Q: A tyrosine on a helix near the N-terminus stands out at this site on the target, a transcriptional regulator protein from Hyphomicrobiales.

The target sequence, possibly a single domain, is: MALETTRFDIQNYIKTHEDQTGYLDAVLEDGDPALIAAAIGDIARARGASQFAKDSGLSRETIYKVFRPGGNPTLDTIAKAVKVLGLRLSLAPASNSTKGPI

The starting 92-residue minibinder is: MKLKLFKAIIDEKYGDDELLITVENKKTGKIKQYIIDKESFILLKAKVRYQLRNLGIKKKWSDENLAIFAMVKLSGDEKATEELIKEMKKLN

Structure prediction before any mutation:
């Protein structure tokens, strides 16, 4: 009996806009910033890297270089990328649990 | 925690950066295998946790159970997916 074997590709799980934004949200909730760059790269591939580059104003080379596991995109690069998803960067005050001046 | 409908085995020593995931449908006896790189598996788990949270399923699930959910949903079997969600909610 031949065992059916398939190579998995995350792109099959994030095909819609809603999947992509929910995927990024789940990665952010996990709290590991290294995963954020990789998640944006997965989304870029799922949308088409050429189209994502055009929409973000980033080169395809930049996208492949920085939006990958262990990537370190600049703040400007992240801001351009998430704008394509209809998102903006924001900051929140630090938690009151540590009671520090801000 | 074991699901009644499916079983999964994850072979972490399959390759340098790859996992072999074997999923059995306990009702039909059908077995499927998936090759995934370890980094993609970390991201897949995050995606599945998001999907489960949206379903009201907040329990912390094993890697095997997360893989089962992903692979069953990828298979396109809507009935199996619904049955799996029902079981996971019951165990939630």
């Amino acid at each position: 009996m031949a065992l059916e074997t398939t190579r998995f590709d995350i792109q099959n799980y994030i095909k819609t806009h809603e999947d992509q934004t929910g995927y990024l949200d789940a990665v952010l909730e996990d709290g590991d910033p290294a995963l954020i760059a990789a998640a944006i790269g997965d989304i870029a591939r799922a949308r088409g890297a050429s189209q994502f580059a055009k929409d973000s104003g980033l080169s395809r080379e930049t996208i492949y270089k920085v939006f990958r596991p262990g990537g370190n995109p600049t703040l400007d690069t992240i801001a351009k990328a998430v704008k394509v998803l209809g998102l903006r960067l924001s900051l929140a005050p630090a938690s009151n649990s540590t009671k520090g001046p801000i | 925690m074991k699901l009644k409908l499916f079983k999964a085995i994850i072979d972490e020593k399959y390759g340098d950066d790859e996992l072999l995931i074997t999923v059995e449908n306990k009702k039909t006896g059908k077995i499927k295998q998936y090759i995934i790189d370890k980094e993609s598996f970390i991201l897949l788990k995050a995606k599945v946790r998001y999907q489960l949270r949206n379903l009201g399923i907040k329990k912390k699930w094993s890697d095997e159970n997360l893989a089962i959910f992903a692979m069953v949903k990828l298979s396109g079997d809507e009935k199996a997916t619904e049955e799996l969600i029902k079981e996971m909610k019951k165990l939630n």

What kind of evidence is there?

A: All structures and binding effects here are computed predictions, not laboratory measurements. Each mutant is compared with the parent sequence, the best design up to that point.

Q: What does L44I do in the binder's first helix?

A: The predicted effect is neutral. Neither version docks reliably, so contacts offer no explanation.

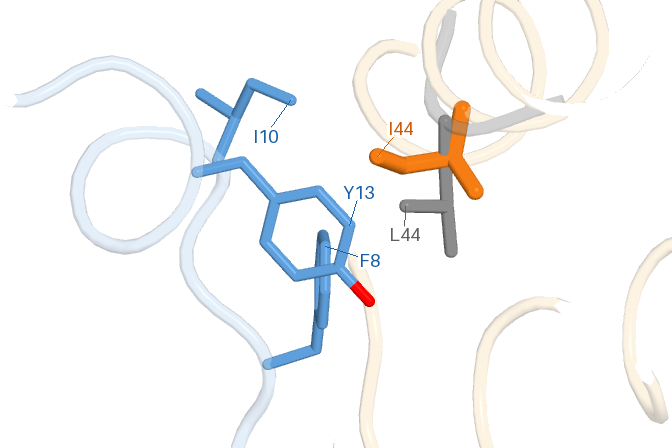
L44I, with the old side chain gray, the new one orange, and target Phe8, Ile10 and Tyr13 blue. These views use one predicted model apiece and draw its polar contacts as dashes; the text goes by what most predictions agree on, which may be fewer bonds.

Q: And I36E, in the third strand?

A: It brings a predicted loss. A charge replaces a hydrophobic side chain, but with the binder's placement unresolved, the cause is unclear.

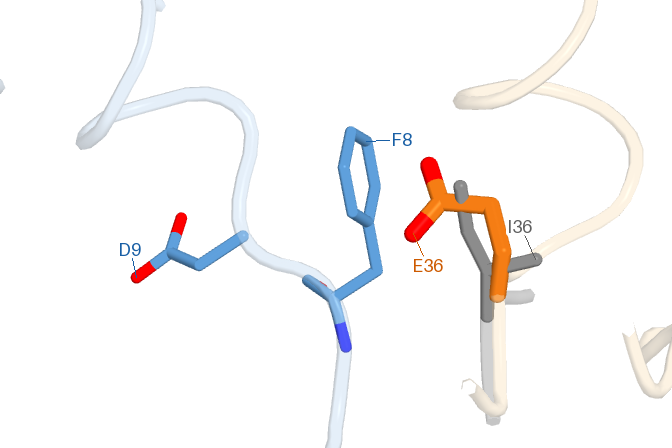
I36E with target Phe8 and Asp9.

Q: What about I36L?

A: The prediction is essentially unchanged. Leucine keeps the position hydrophobic, and the docking stays uncertain.

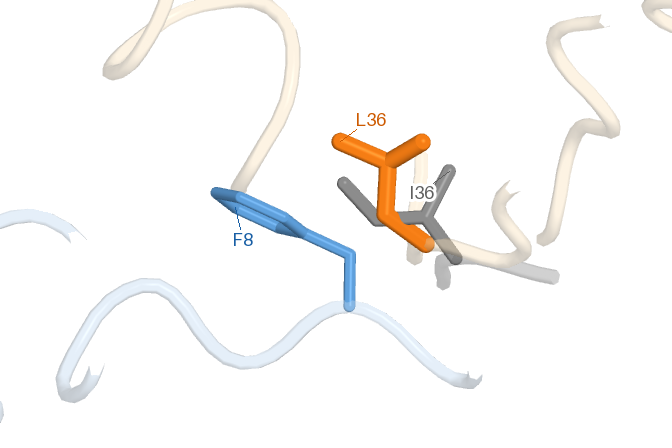
I36L with target Phe8.

Q: Next door, how does I35L fare?

A: About level, so it is not kept. In this mutant, Leu35 lies against target Arg7 and forms backbone hydrogen bonds with target Thr6 and Phe8, but the parent sequence offers no dependable contacts for comparison.

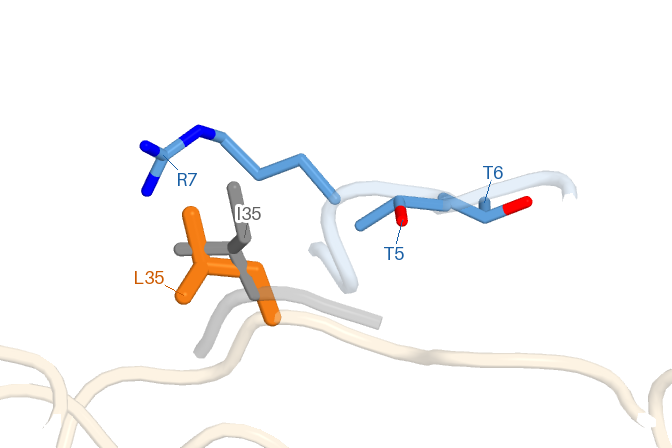
I35L with target Thr5, Thr6 and Arg7.

Q: What happens with E18K, in the second strand?

A: The predicted effect is negative. Reversing the charge might repel target Arg7, though neither version is placed well enough to tell.

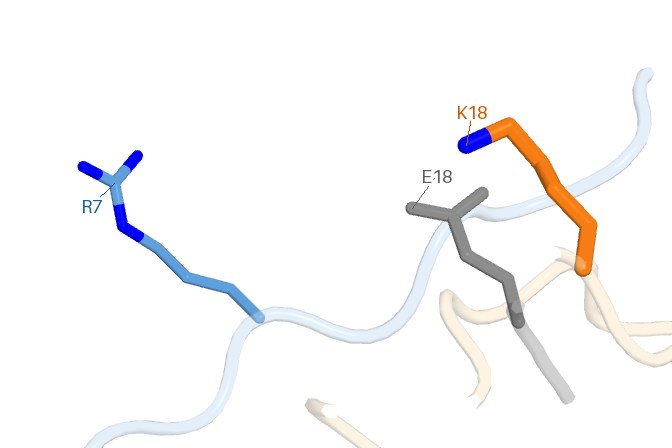
E18K with target Arg7.

Q: And A46I, in the first helix?

A: The modelled interface improves greatly. Where the alanine version has no settled placement, Ile46 rests on Ala26, Val27 and Asp30 of a target helix. The larger hydrophobic side chain probably fills space there and anchors the binder. This becomes the parent sequence.

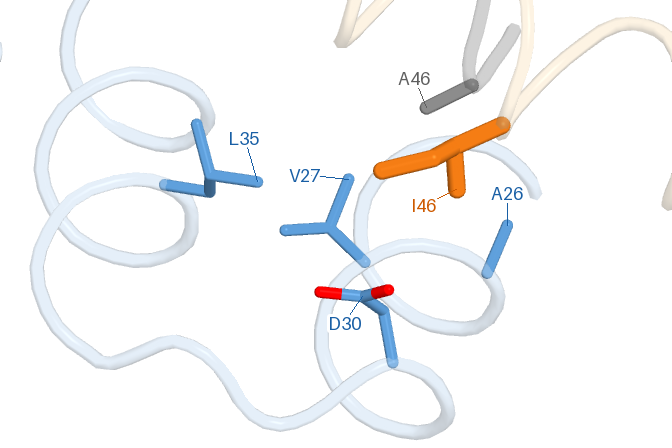
A46I with target Ala26, Val27, Asp30 and Leu35.

Q: What do E18A, I36A and L43M do together?

A: They cause a large predicted loss. Binder Glu18's salt bridge to target Arg7 disappears, while Ala36 still meets target Phe8 with a smaller side chain. In the first helix, Met43 keeps leucine's contacts with target Tyr23 and Leu35 but trades Val27 for Ala38 and Ala39. No single mutation can be blamed.

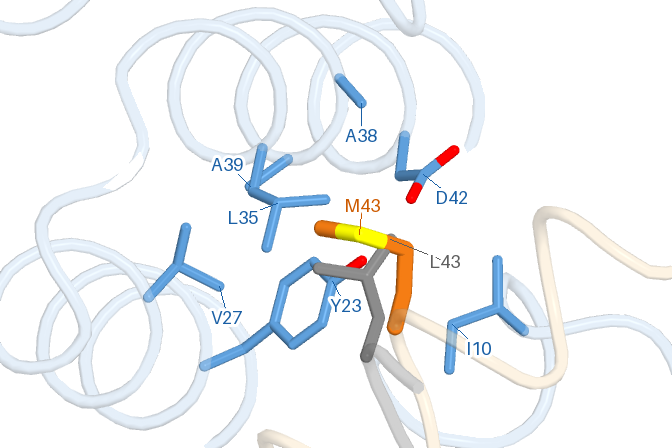
L43M with target Tyr23, Val27, Leu35, Ala38 and Ala39.

Q: How about A70V, in the second helix?

A: The modelled interface deteriorates. Alanine touches target Tyr13, and valine reaches target Phe8 too. Among other shifts, however, binder Met71 leaves Phe8, and binder Lys47 loses its hydrogen bond to the backbone of target Asp19. The added bulk seems to displace its neighbours.

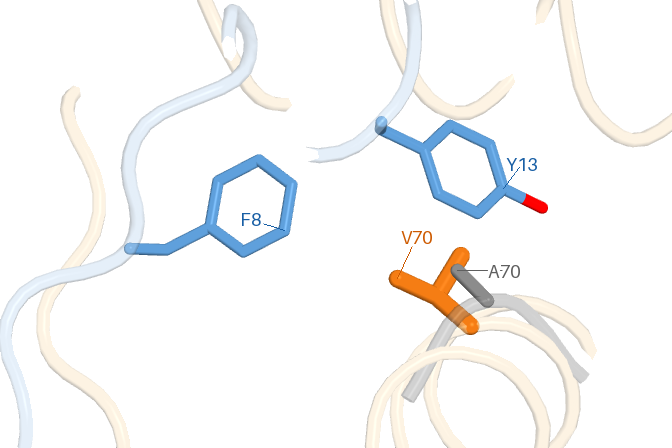
A70V with target Phe8 and Tyr13.

Q: What comes of combining I31T, L44F and A70L?

A: The predicted effect is strongly negative. In the parent sequence, Ile31 touches target Leu3, Leu44 meets target Phe8 and Tyr13, and Ala70 shares that tyrosine. The mutant no longer docks convincingly. Crowding around the two rings is plausible, but the polar threonine could also contribute.

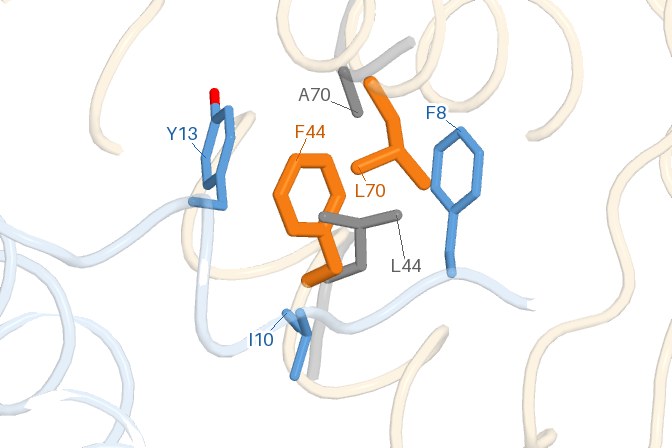
L44F and A70L with target Phe8, Ile10 and Tyr13.

Q: Back on the third strand, what does I35H do?

A: It gives a predicted loss. Histidine retains isoleucine's contacts with target Thr5 and Arg7 and its backbone bonds to Thr6 and Phe8. The cost may be indirect: binder Glu18 loses its salt bridge to Arg7, and binder Gln33 its backbone bond to target Glu4.

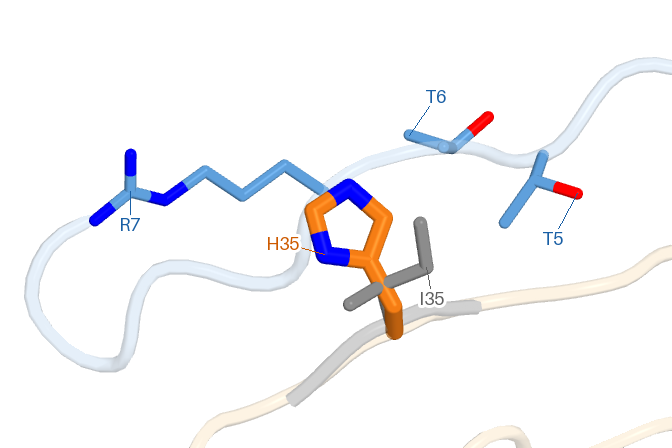
I35H with target Thr5, Thr6 and Arg7.

Q: And A70W?

A: The modelled interface deteriorates sharply. Alanine fits against target Tyr13, whereas tryptophan leaves the binder without a reliable placement, suggesting there is no room for its double ring.

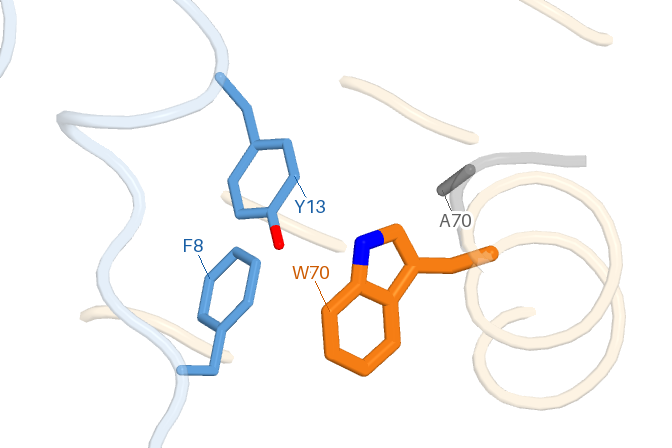
A70W with target Phe8 and Tyr13.

Q: One helical turn along, what about L74N?

A: The predicted effect is positive, and the mutation joins the parent sequence. Leucine touches target Phe8, Asn12 and Tyr13, while asparagine keeps only the two aromatic partners. A polar side chain may suit this spot, but the contacts alone do not explain the gain.

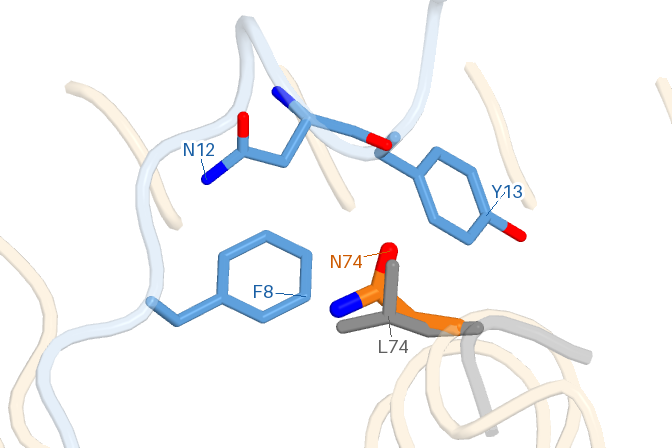
L74N with target Phe8, Asn12 and Tyr13.

Q: How does the mutant with Y34Q, I46V and K73Q compare?

A: It shows a large predicted loss. On the third strand, Gln34 hydrogen-bonds to target Thr6, which tyrosine only grazes, and the smaller Val46 keeps isoleucine's partners. In the second helix, Gln73 gives up lysine's contact with target Tyr13. Binder Asp37, Lys47 and Gln51 also lose polar links to target Arg7, Asp19 and Tyr13, respectively. These losses may outweigh the new bond, but the mutations' effects cannot be separated.

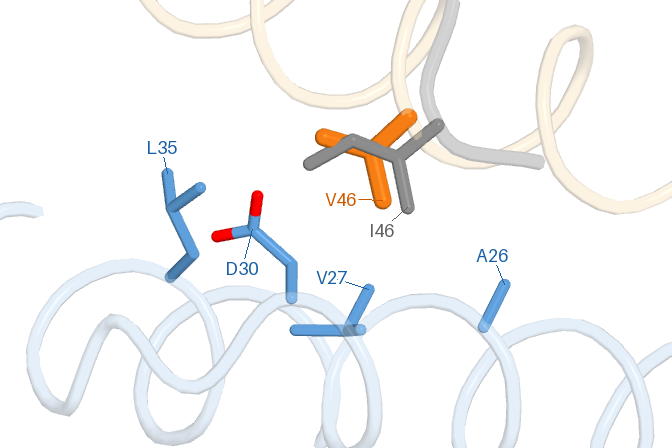
I46V with target Ala26, Val27, Asp30 and Leu35.

Q: What does A70M do?

A: Its predicted effect is strongly negative. Methionine merely brushes target Phe8 and Tyr13, where alanine sits against the tyrosine. Binder Gln51 and Lys73 stop packing against that ring too, and Lys47 loses its bond to target Asp19. Even a flexible side chain appears too big here.

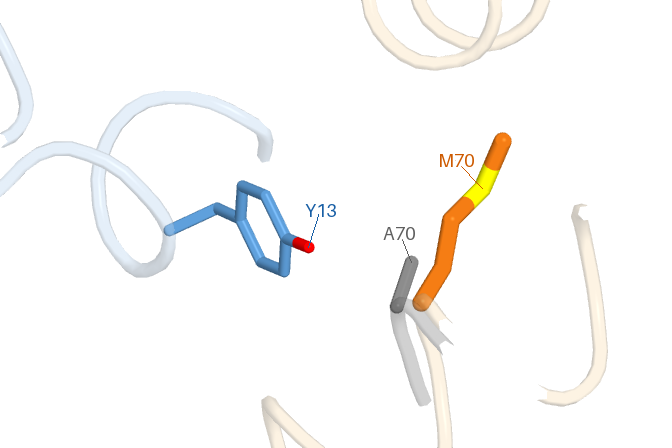
A70M with target Tyr13.

Q: And I31F, on the third strand?

A: The modelled interface holds steady, and the mutation is not adopted. Both side chains lie against target Leu3, so the ring apparently adds little.

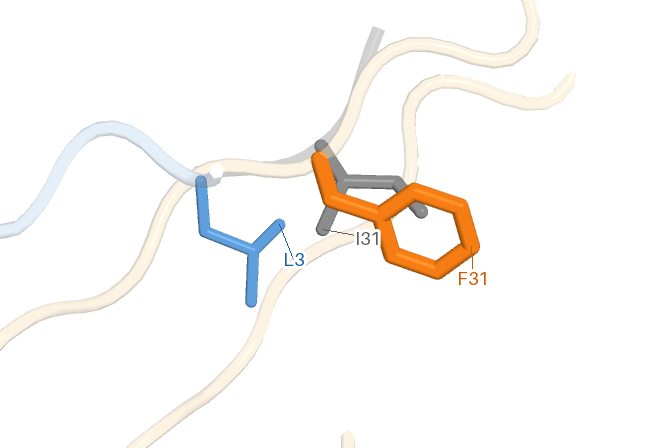
I31F with target Leu3.

Q: What about K47H, in the first helix?

A: There is no appreciable predicted change, so the parent sequence stands. Histidine keeps lysine's contacts with target Tyr13 and Tyr23 but drops the hydrogen bond to the Asp19 backbone, suggesting that this bond alone matters little.

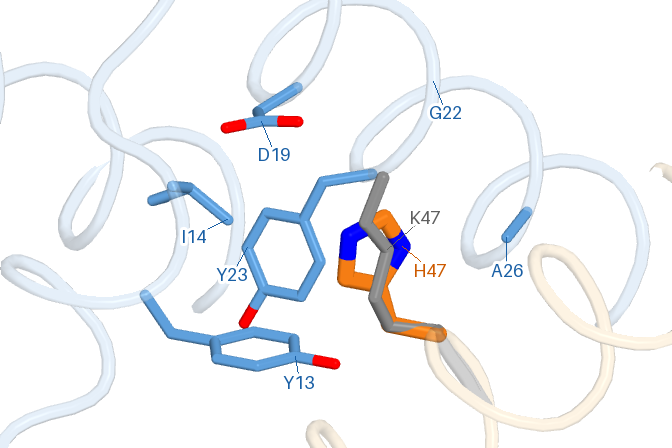
K47H with target Tyr13, Asp19 and Tyr23.

Q: What happens with E39I, K47F and K73R?

A: The result is a predicted gain, and all three carry forward. Ile39 touches target Pro69, as glutamate does. Phe47 gives up lysine's hydrogen bond but spreads beyond target Tyr13 and Tyr23 onto Ile14, Asp19 and Gly22. Arg73 stays against target Tyr13, adding a hydrogen bond to its backbone and a salt bridge to Asp19.

Elsewhere, binder Ser40 gains target Ile10, while binder Asp37 and Tyr50 lose their links to target Arg7 and Asp25. Broader packing and the arginine's bonds probably compensate, though no mutation earns the credit alone.

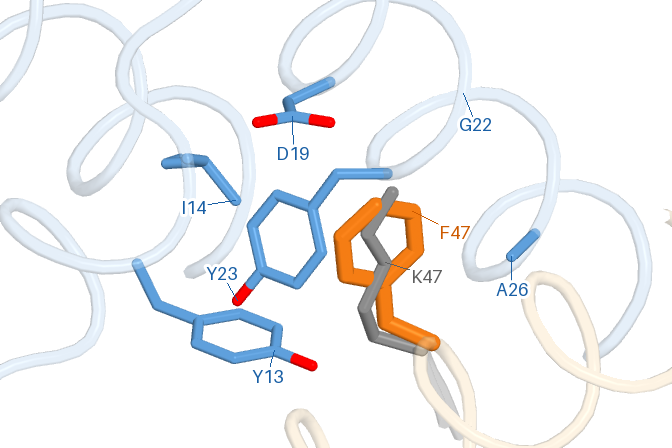
K47F with target Tyr13, Ile14, Asp19, Gly22 and Tyr23.

Q: Which design is best overall?

A: The one carrying E39I, A46I, K47F, K73R and L74N, with a confidently modelled interface and a large predicted gain over the start.

Its sequence is: MKLKLFKAIIDEKYGDDELLITVENKKTGKIKQYIIDKISFILLKIFVRYQLRNLGIKKKWSDENLAIFAMVRNSGDEKATEELIKEMKKLN

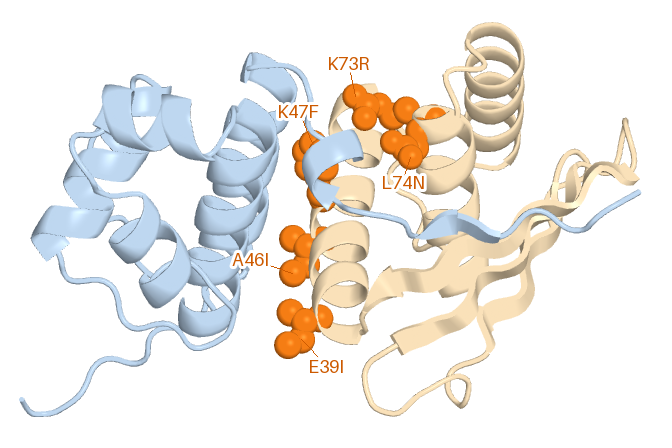
The final complex, with the target pale blue, the binder pale orange and side chains that differ from the start as orange spheres.

Q: What does this target want from a binder?

A: The predictions favor a hydrophobic face on the first helix. Ile46, against target Ala26, Val27 and Asp30, has the clearest support. Beside it, Leu43, Leu44 and Phe47 together cover target Phe8, Tyr13 and Tyr23. The third strand pairs with the target's N-terminal backbone through Gln33 and Ile35, with hydrophobic side chains at binder positions 31 and 36 meeting target Leu3 and Phe8.

Around that core, the favored design has a polar Asn74 and complementary charges: binder Glu18, Arg53 and Arg73 opposite target Arg7, Glu29 and Asp19. The predictions argue against lysine at binder position 18, histidine at 35 and glutamate at 36. Most consistently, they favor keeping alanine at 70, where target Tyr13 seems to leave no room for anything larger.